Client: The target is a WYL domain-containing protein from Methanosarcinales archaeon ANME-2c ERB4.

Target sequence: MNARICDVIRDRKIIRFSYSGGFRKVEPFCHGISTVGNDMLRGWQIDGYSESGKPQGWKLFRVDMIPRLTITDEAFEGRRPGYTPKDSAMTTVYCHV

Starting minibinder: QSAREARLLSPETREAIAEAVAFRQTMPPKQAEKQFEFGFLFVRDASRNAGVPFDSKLSRRVFLGQFRAAMREKRRRLASQ

Predicted complex (target, then binder):
Amino acid sequence: MNARICDVIRDRKIIRFSYSGGFRKVEPFCHGISTVGNDMLRGWQIDGYSESGKPQGWKLFRVDMIPRLTITDEAFEGRRPGYTPKDSAMTTVYCHV
Amino acid sequence: QSAREARLLSPETREAIAEAVAFRQTMPPKQAEKQFEFGFLFVRDASRNAGVPFDSKLSRRVFLGQFRAAMREKRRRLASQ
């Protein structure tokens, strides 16, 4: 469980971080643990790098692959299409929008 | 010149710049431009989050120099395969 991630989810703050060698701007929605014990972050990527070439939309991130997350001075509403706090990739959800 | 200017930045800002240039692959010029701008905003926010002063012009100049060096290094490695 990552307390900083839960803080930004609770406070609805937009975050920036490097992931897979590219920078991302993300609205953090849901943080939990997968069946194999990896802490996960579900977020709506606003812009940034994407391996698939689709830089906007739902992304699932392994928290251990985020070297450092930074908190912007921007907030988000907390509404995006298709969002559910019962994330199917997570066996336990620690915190969510 | 860029190396000398880097010593004027806080350690926290220098660390954020080092992280921002630690990308894994080369990028097309358009993607590289966006990643530079996003990386610079990351450096700014990391400095603010750390509570250290942020000199925007100096930080941008130092970051640009290191970003370009990192791109040259990745191109050099790809060409040697």
């Amino acid at each position: 469980m990552n307390a900083r991630i839960c803080d930004v989810i609770r406070d609805r703050k937009i975050i920036r971080f490097s992931y897979s060698g590219g920078f991302r701007k993300v609205e953090p929605f849901c943080h939990g643990i997968s069946t194999v014990g990896n802490d996960m972050l579900r977020g709506w990527q606003i812009d940034g790098y994407s391996e698939s070439g689709k830089p906007q939309g739902w992304k699932l991130f392994r928290v251990d692959m985020i070297p450092r997350l930074t908190i912007t001075d921007e907030a988000f509403e907390g509404r995006r299409p298709g969002y559910t706090p019962k994330d199917s990739a997570m066996t336990t959800v620690y915190c969510h929008v | 010149q860029s190396a000398r200017e880097a010593r004027l930045l806080s350690p926290e800002t220098r660390e954020a710049i080092a992280e921002a240039v630690a990308f894994r692959q080369t990028m097309p010029p358009k993607q590289a431009e966006k990643q530079f701008e996003f990386g610079f905003l990351f450096v700014r926010d990391a400095s603010r989050n750390a509570g250290v002063p942020f000199d925007s012009k100096l930080s941008r100049r130092v970051f640009l120099g290191q970003f370009r060096a990192a791109m040259r290094e990745k191109r050099r490695r790809l060409a040697s395969q």

Consultant: All structures and outcomes discussed here are computed by a model, and none is measured.

Client: Round 1 is N49L. In the starting design, our reference, N49 on binder helix 3 hydrogen-bonds to the backbone of target I71. What happens?

Consultant: Predicted affinity decreases sharply, and the model cannot place the binder reliably. Leucine is close to asparagine in size but has no amide, so the lost hydrogen bond is a likely cause.

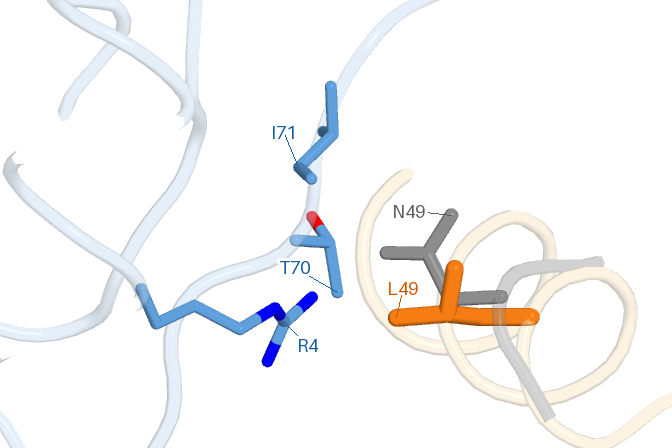
N49L beside target R4, T70 and I71, with the old side chain gray, the new one orange and target residues blue. Here and below, any dashes link polar atoms that lie close in one sampled model; a bond that most other predictions lack is treated as absent in the text.

Client: Round 2 is Q35K. This helix 3 glutamine rests against target F23 and hydrogen-bonds to its backbone.

Consultant: The variant is far less likely to bind, by the model, and has no trustworthy pose. Glutamine can both donate and accept hydrogen bonds, whereas lysine only donates and brings a charge that may be costly to bury.

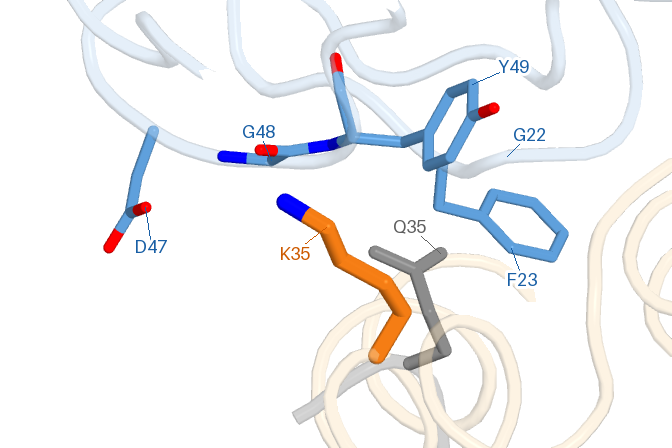
Q35K overlaid on the reference pose, with target G22, F23, D47, G48 and Y49.

Client: What about A16R+A46Q in round 3? A16 on binder helix 2 grazes target R68, and A46 on helix 3 grazes target R68 and T70.

Consultant: Predicted affinity decreases, and the pose becomes uncertain. Longer side chains may crowd this spot, and the new arginine could repel target R68, but the two effects cannot be separated.

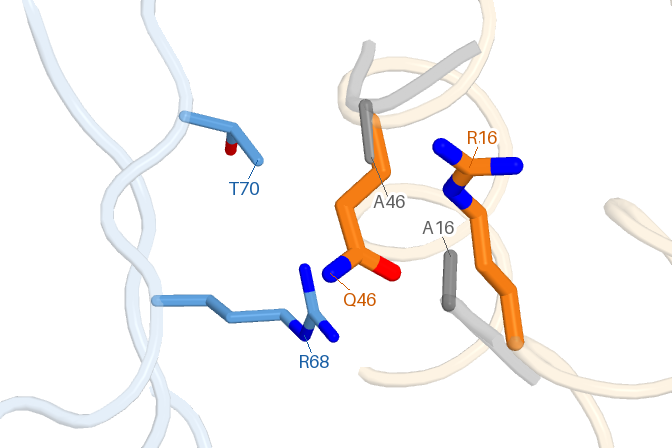
A16R+A46Q with target R68 and T70.

Client: Round 4 is Q25M, on helix 2, where the glutamine hydrogen-bonds to target Y49.

Consultant: Predicted affinity increases greatly, and this becomes the reference. M25 itself has no consistent contact with the target. Elsewhere, the binder's F23 now packs against target S18, G22 and F23, while binder A20 leaves target F23 and binder K34 loses its salt bridge to target D47. The benefit may be indirect, through a reseating of helix 2.

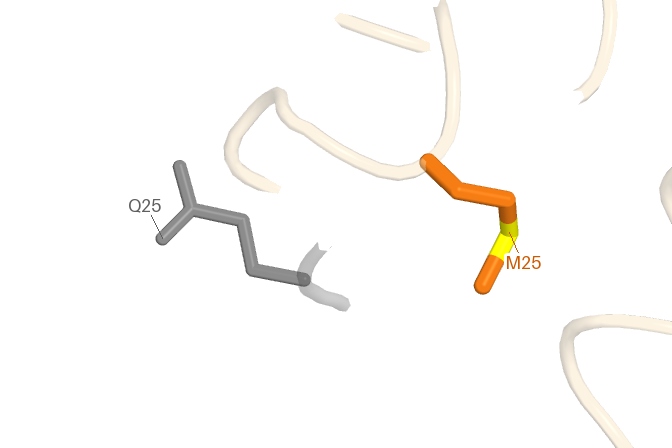
Q25M, with the old binder overlaid on the new pose and no target residue near enough to draw.

Client: Round 5 tries F42I on helix 3. The ring lies against target F17, F23 and T70.

Consultant: There is a large decrease in predicted affinity. I42 touches target R16, F17 and F23 but no longer T70, and binder M27 picks up target F23. A smaller, branched side chain probably fills this broad site less well than a ring.

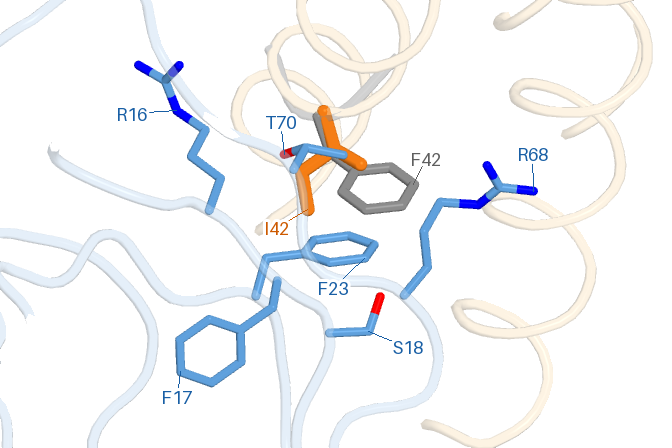
F42I among target R16, F17, S18, F23, R68 and T70.

Client: Round 6 applies Q35K to the reference carrying M25. Here Q35 packs against target G22 and still bonds to the backbone of target F23.

Consultant: Again the model finds binding much less likely and gives no dependable pose. The same result in two backgrounds suggests that lysine is a poor match for this stretch of target backbone.

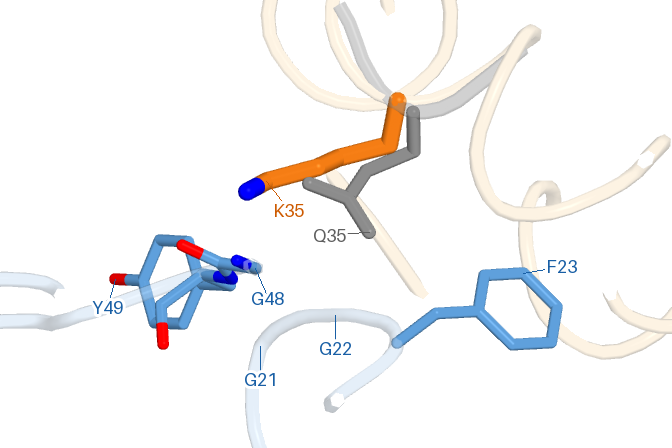
Q35K overlaid on the reference pose, with target G21, G22, F23, G48 and Y49.

Client: In round 7 the edit is G39N. This helix 3 glycine just brushes target F23.

Consultant: Predicted affinity drops steeply, with no settled pose. Having no side chain, glycine probably lets the helix lie close to the target's ring, where asparagine would get in the way.

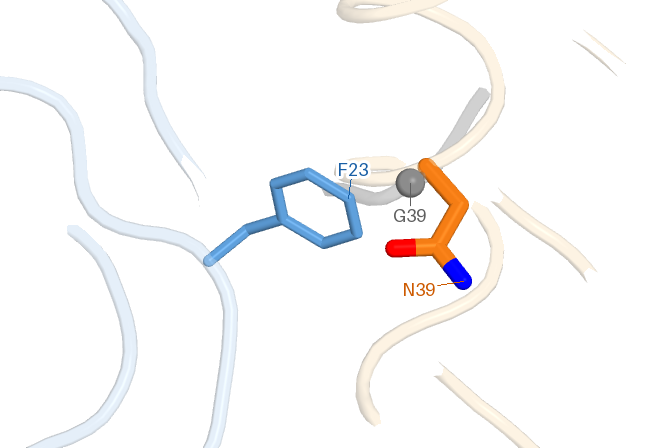
G39N next to target F23.

Client: Round 8 is F38S+L41D, both on helix 3. F38 covers target F23, D47 and G48, and L41 leans on target R16.

Consultant: By the model, this pair is far less likely to bind, and its placement is unresolved. Aspartate might in principle pair with target R16, but the edits together strip away much nonpolar surface. I cannot apportion the loss between them.

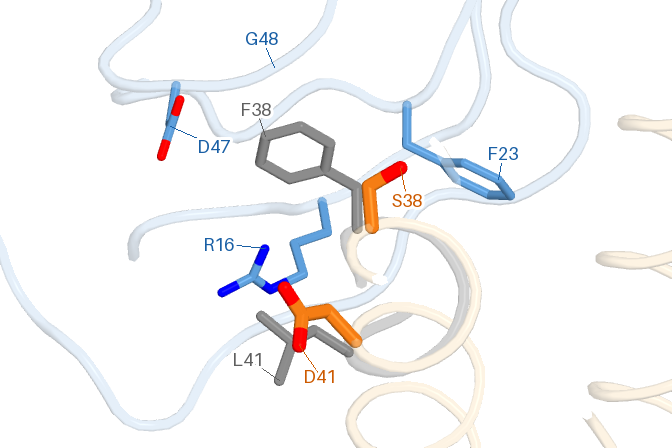
F38S+L41D overlaid on the reference pose, with target R16, F23, D47 and G48.

Client: And G65A, in round 9? It sits on helix 4, with no lasting target contact.

Consultant: Predicted affinity decreases heavily, and no reliable pose emerges. The contacts do not explain it. The added methyl group might disturb the binder's own packing, but that is a guess.

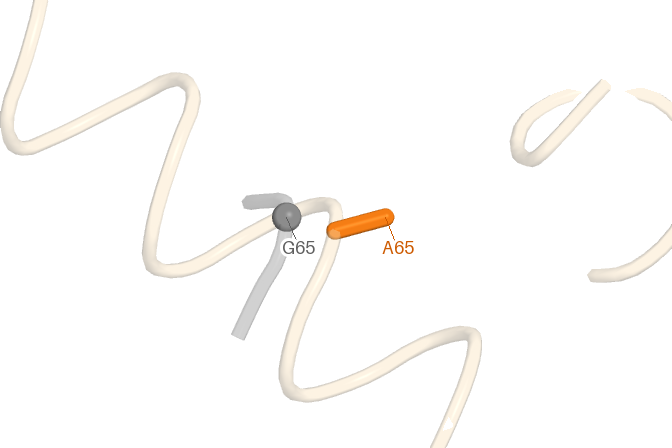
G65A, with no target residue near enough to draw.

Client: Round 10 is F23I. The binder's F23, on helix 2, packs against target S18, Y19, G22 and F23.

Consultant: The model makes binding far less likely. I23 keeps target S18 and F23 and adds G21, but leaves Y19 and G22. Binder A20 regains target F23, while binder F38 loses it, F42 loses target F17, and Q31 loses a hydrogen bond to the backbone of target G21. Isoleucine branches close to the backbone, and that shape may unsettle its neighbors.

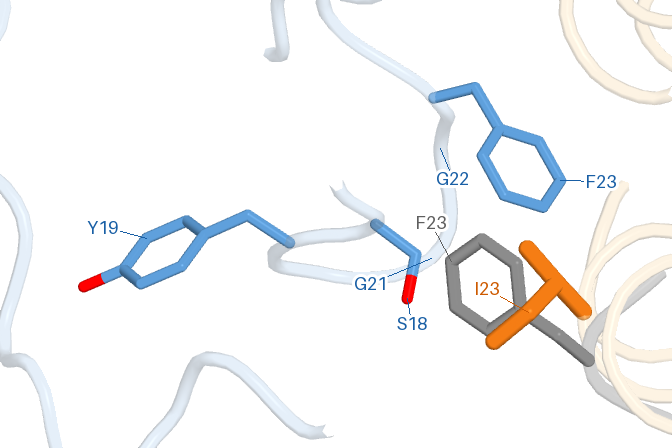
F23I with target S18, Y19, G21, G22 and F23.

Client: Round 11 combines F23M+Q35N. Binder F23 sits on that same patch, and Q35 touches target G22 and bonds to the backbone of target F23.

Consultant: Predicted affinity falls a long way. Yet M23 keeps all the ring's partners and adds target G21, and N35 keeps the hydrogen bond, though not the G22 contact. Binder E19 gains a bond to target S18, A20 touches target F23, and Q31 loses its bond to target G21. The contacts explain little here, and either edit could be responsible.

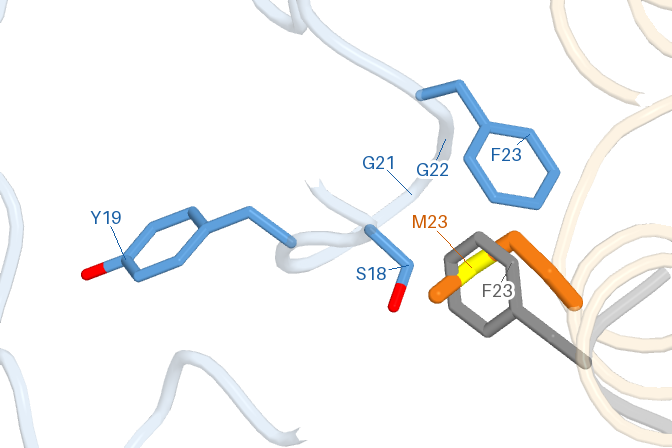
F23M with target S18, Y19, G21, G22 and F23.

Client: Round 12 is F38S+F42N. Both binder rings touch target F23, with F38 also on target D47 and G48, and F42 on target F17 and T70.

Consultant: Binding becomes much less likely in the model, which finds no convincing pose. Replacing two neighboring rings with small polar groups probably removes the hydrophobic center of the interface, though this round isolates neither.

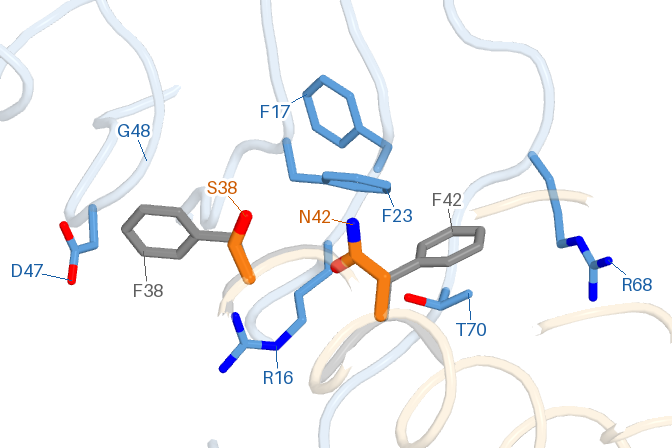
F38S+F42N overlaid on the reference pose, with target R16, F17, F23, D47, G48, R68 and T70.

Client: How does Q31F fare in round 13? Q31, on helix 3, packs against target Y49 and hydrogen-bonds to the backbone of target G21.

Consultant: It brings a large decrease in predicted affinity. F31 still touches target Y49, and binder M27 now meets target G21, but the ring cannot form a side-chain hydrogen bond. Packing alone seems insufficient here.

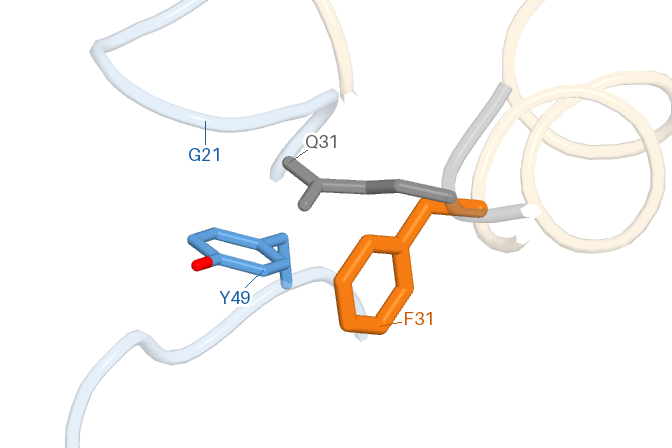
Q31F with target G21 and Y49.

Client: Round 14 takes L41A alone, at the leucine resting on target R16.

Consultant: Predicted affinity decreases markedly. A41 still touches target R16. Binder R48 gives up a salt bridge with target D73 for packing on T72 and a hydrogen bond to the I71 backbone. Leucine probably covers the arginine's nonpolar stem better than a methyl group can.

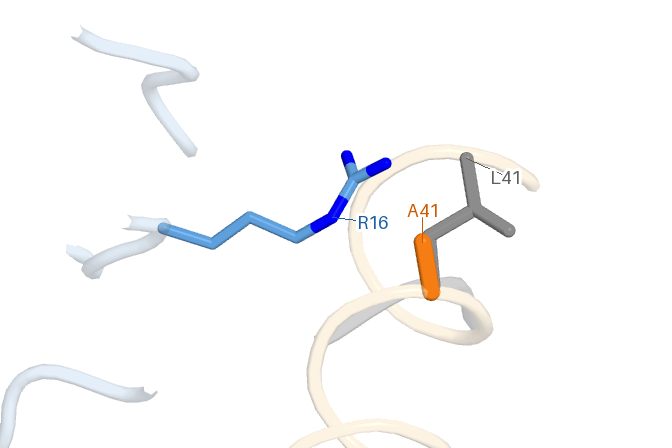
L41A beside target R16.

Client: Round 15 is F23S, at the binder ring that lies on target S18, Y19, G22 and F23.

Consultant: The variant is much less likely to bind, according to the model, and its pose is undetermined. Serine is presumably too small and polar to cover that patch.

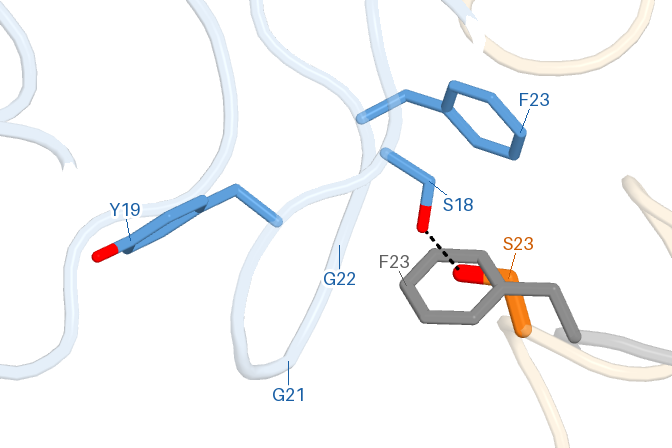
F23S with target S18, Y19, G21, G22 and F23.

Client: Round 16 tries Q31R, replacing the glutamine that touches target Y49 and bonds to the backbone of target G21.

Consultant: Predicted affinity increases, so the reference now carries Q25M+Q31R. R31 gives up the G21 bond but both packs against target Y49 and hydrogen-bonds to it. Set beside Q31F, this suggests that the position needs a hydrogen-bonding tip, and that its partner need not be G21.

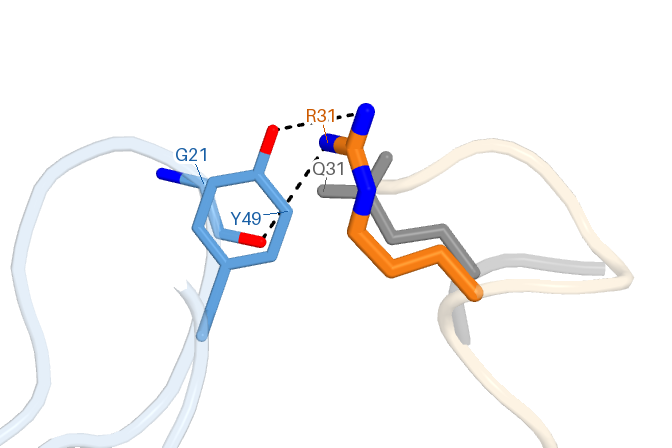
Q31R with target G21 and Y49.

Client: Round 17 is R24L+F42W. R24, on binder helix 2, only skims target F23. F42 now packs against target F17, F23, R68 and T70.

Consultant: This design is more likely to bind, by the model, and takes over as the reference. L24 packs against target F23. W42 keeps target F23, R68 and T70, trades F17 for R16, and hydrogen-bonds to the R68 backbone, presumably through its ring NH. Binder E19 stops packing on target R68, and Q35 on target F23. Better nonpolar cover and the new bond could each help, so neither edit gets sole credit.

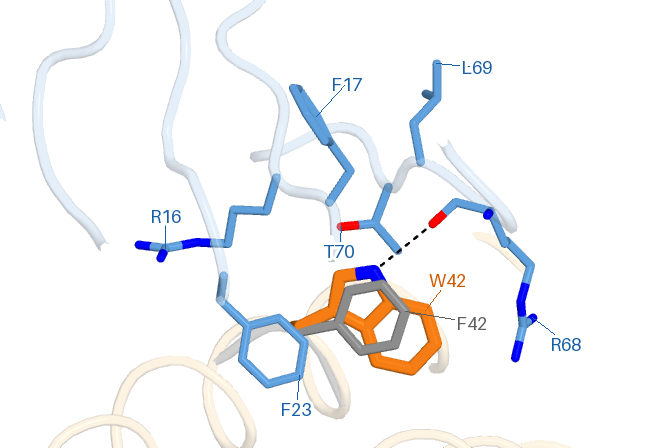
F42W among target R16, F17, F23, R68, L69 and T70.

Client: Round 18 is F38Y, at the ring covering target F23, D47 and G48.

Consultant: Predicted affinity is essentially unchanged, and the reference stays. Y38 keeps all three contacts and adds a hydrogen bond to target D47. That bond may merely replace ones both groups would make with water.

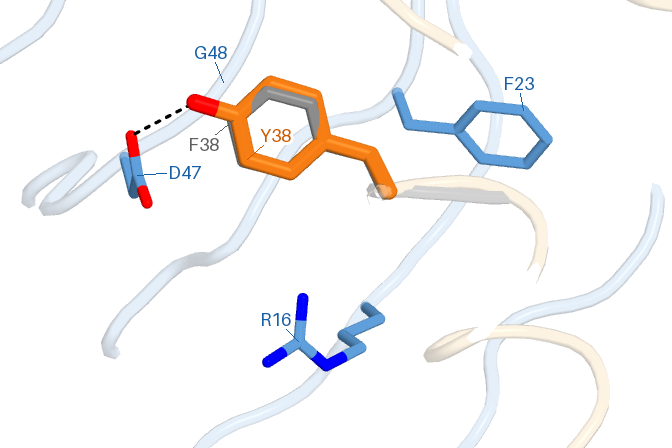
F38Y with target R16, F23, D47 and G48.

Client: Round 19 is E19M+F23L, both on helix 2. E19 forms a salt bridge with target R68, and binder F23 covers target S18, Y19, G22 and F23.

Consultant: The model rates binding about as likely as before, so these edits are not kept. M19 packs against target P67 and R68, and L23 against target S18, F23 and P67. Binder E15 takes up the salt bridge with target R68, and M27 moves onto target G21 and G22. These neighbors seem to compensate, so a ring at binder position 23 is not indispensable in this combination.

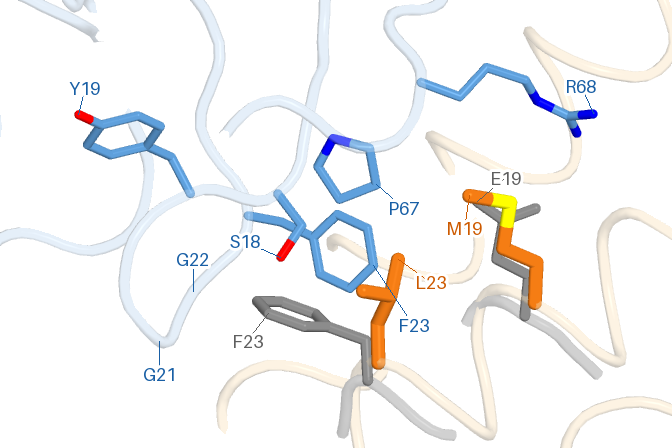
E19M+F23L with target S18, Y19, G21, G22, F23, P67 and R68.

Client: Which design is best overall?

Consultant: The one from round 17, carrying R24L+Q25M+Q31R+F42W. Its predicted affinity is far above that of the start, and the model is confident in its interface.

Final sequence: QSAREARLLSPETREAIAEAVAFLMTMPPKRAEKQFEFGFLWVRDASRNAGVPFDSKLSRRVFLGQFRAAMREKRRRLASQ

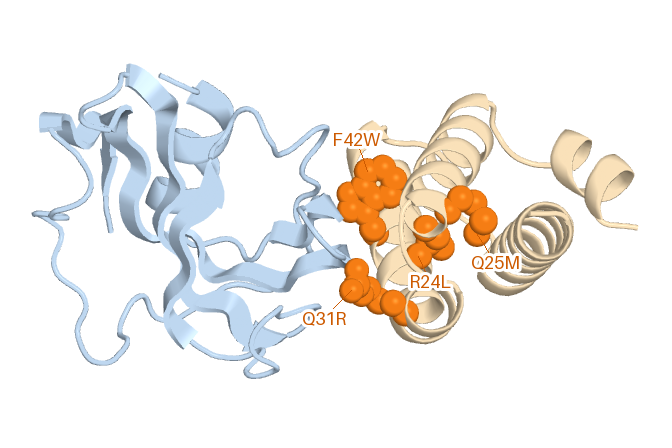
The whole final complex, with the target pale blue, the binder pale orange and side chains that differ from the start as orange spheres.

Client: So what does this target want from a binder?

Consultant: The predictions favor a hydrophobic cluster around target F23. In the best design, binder F23, L24, F38 and W42 supply it, with tryptophan and L24 supported only as a pair. Position 38 takes phenylalanine or tyrosine, and position 42 appears to need a large ring. Position 23 suits phenylalanine, or leucine when accompanied by M19. G39 seems to leave room for the target's ring, L41 covers target R16, and M25 appears to help indirectly.

Around that cluster, the model favors hydrogen-bonding side chains: binder R31 to target Y49, Q35 to the backbone of target F23, and N49 to the backbone of target I71. Binder E19, D45 and R48 form salt bridges with target R68, R16 and D73, respectively, though no round isolates their value.

The predictions argue against shrinking binder positions 41 and 42, isoleucine or serine at 23, phenylalanine at 31, lysine at 35, leucine at 49, and enlarging G39, G65 or the A16 and A46 pair. Nor does an extra hydrogen bond ensure higher predicted affinity, as F38Y shows.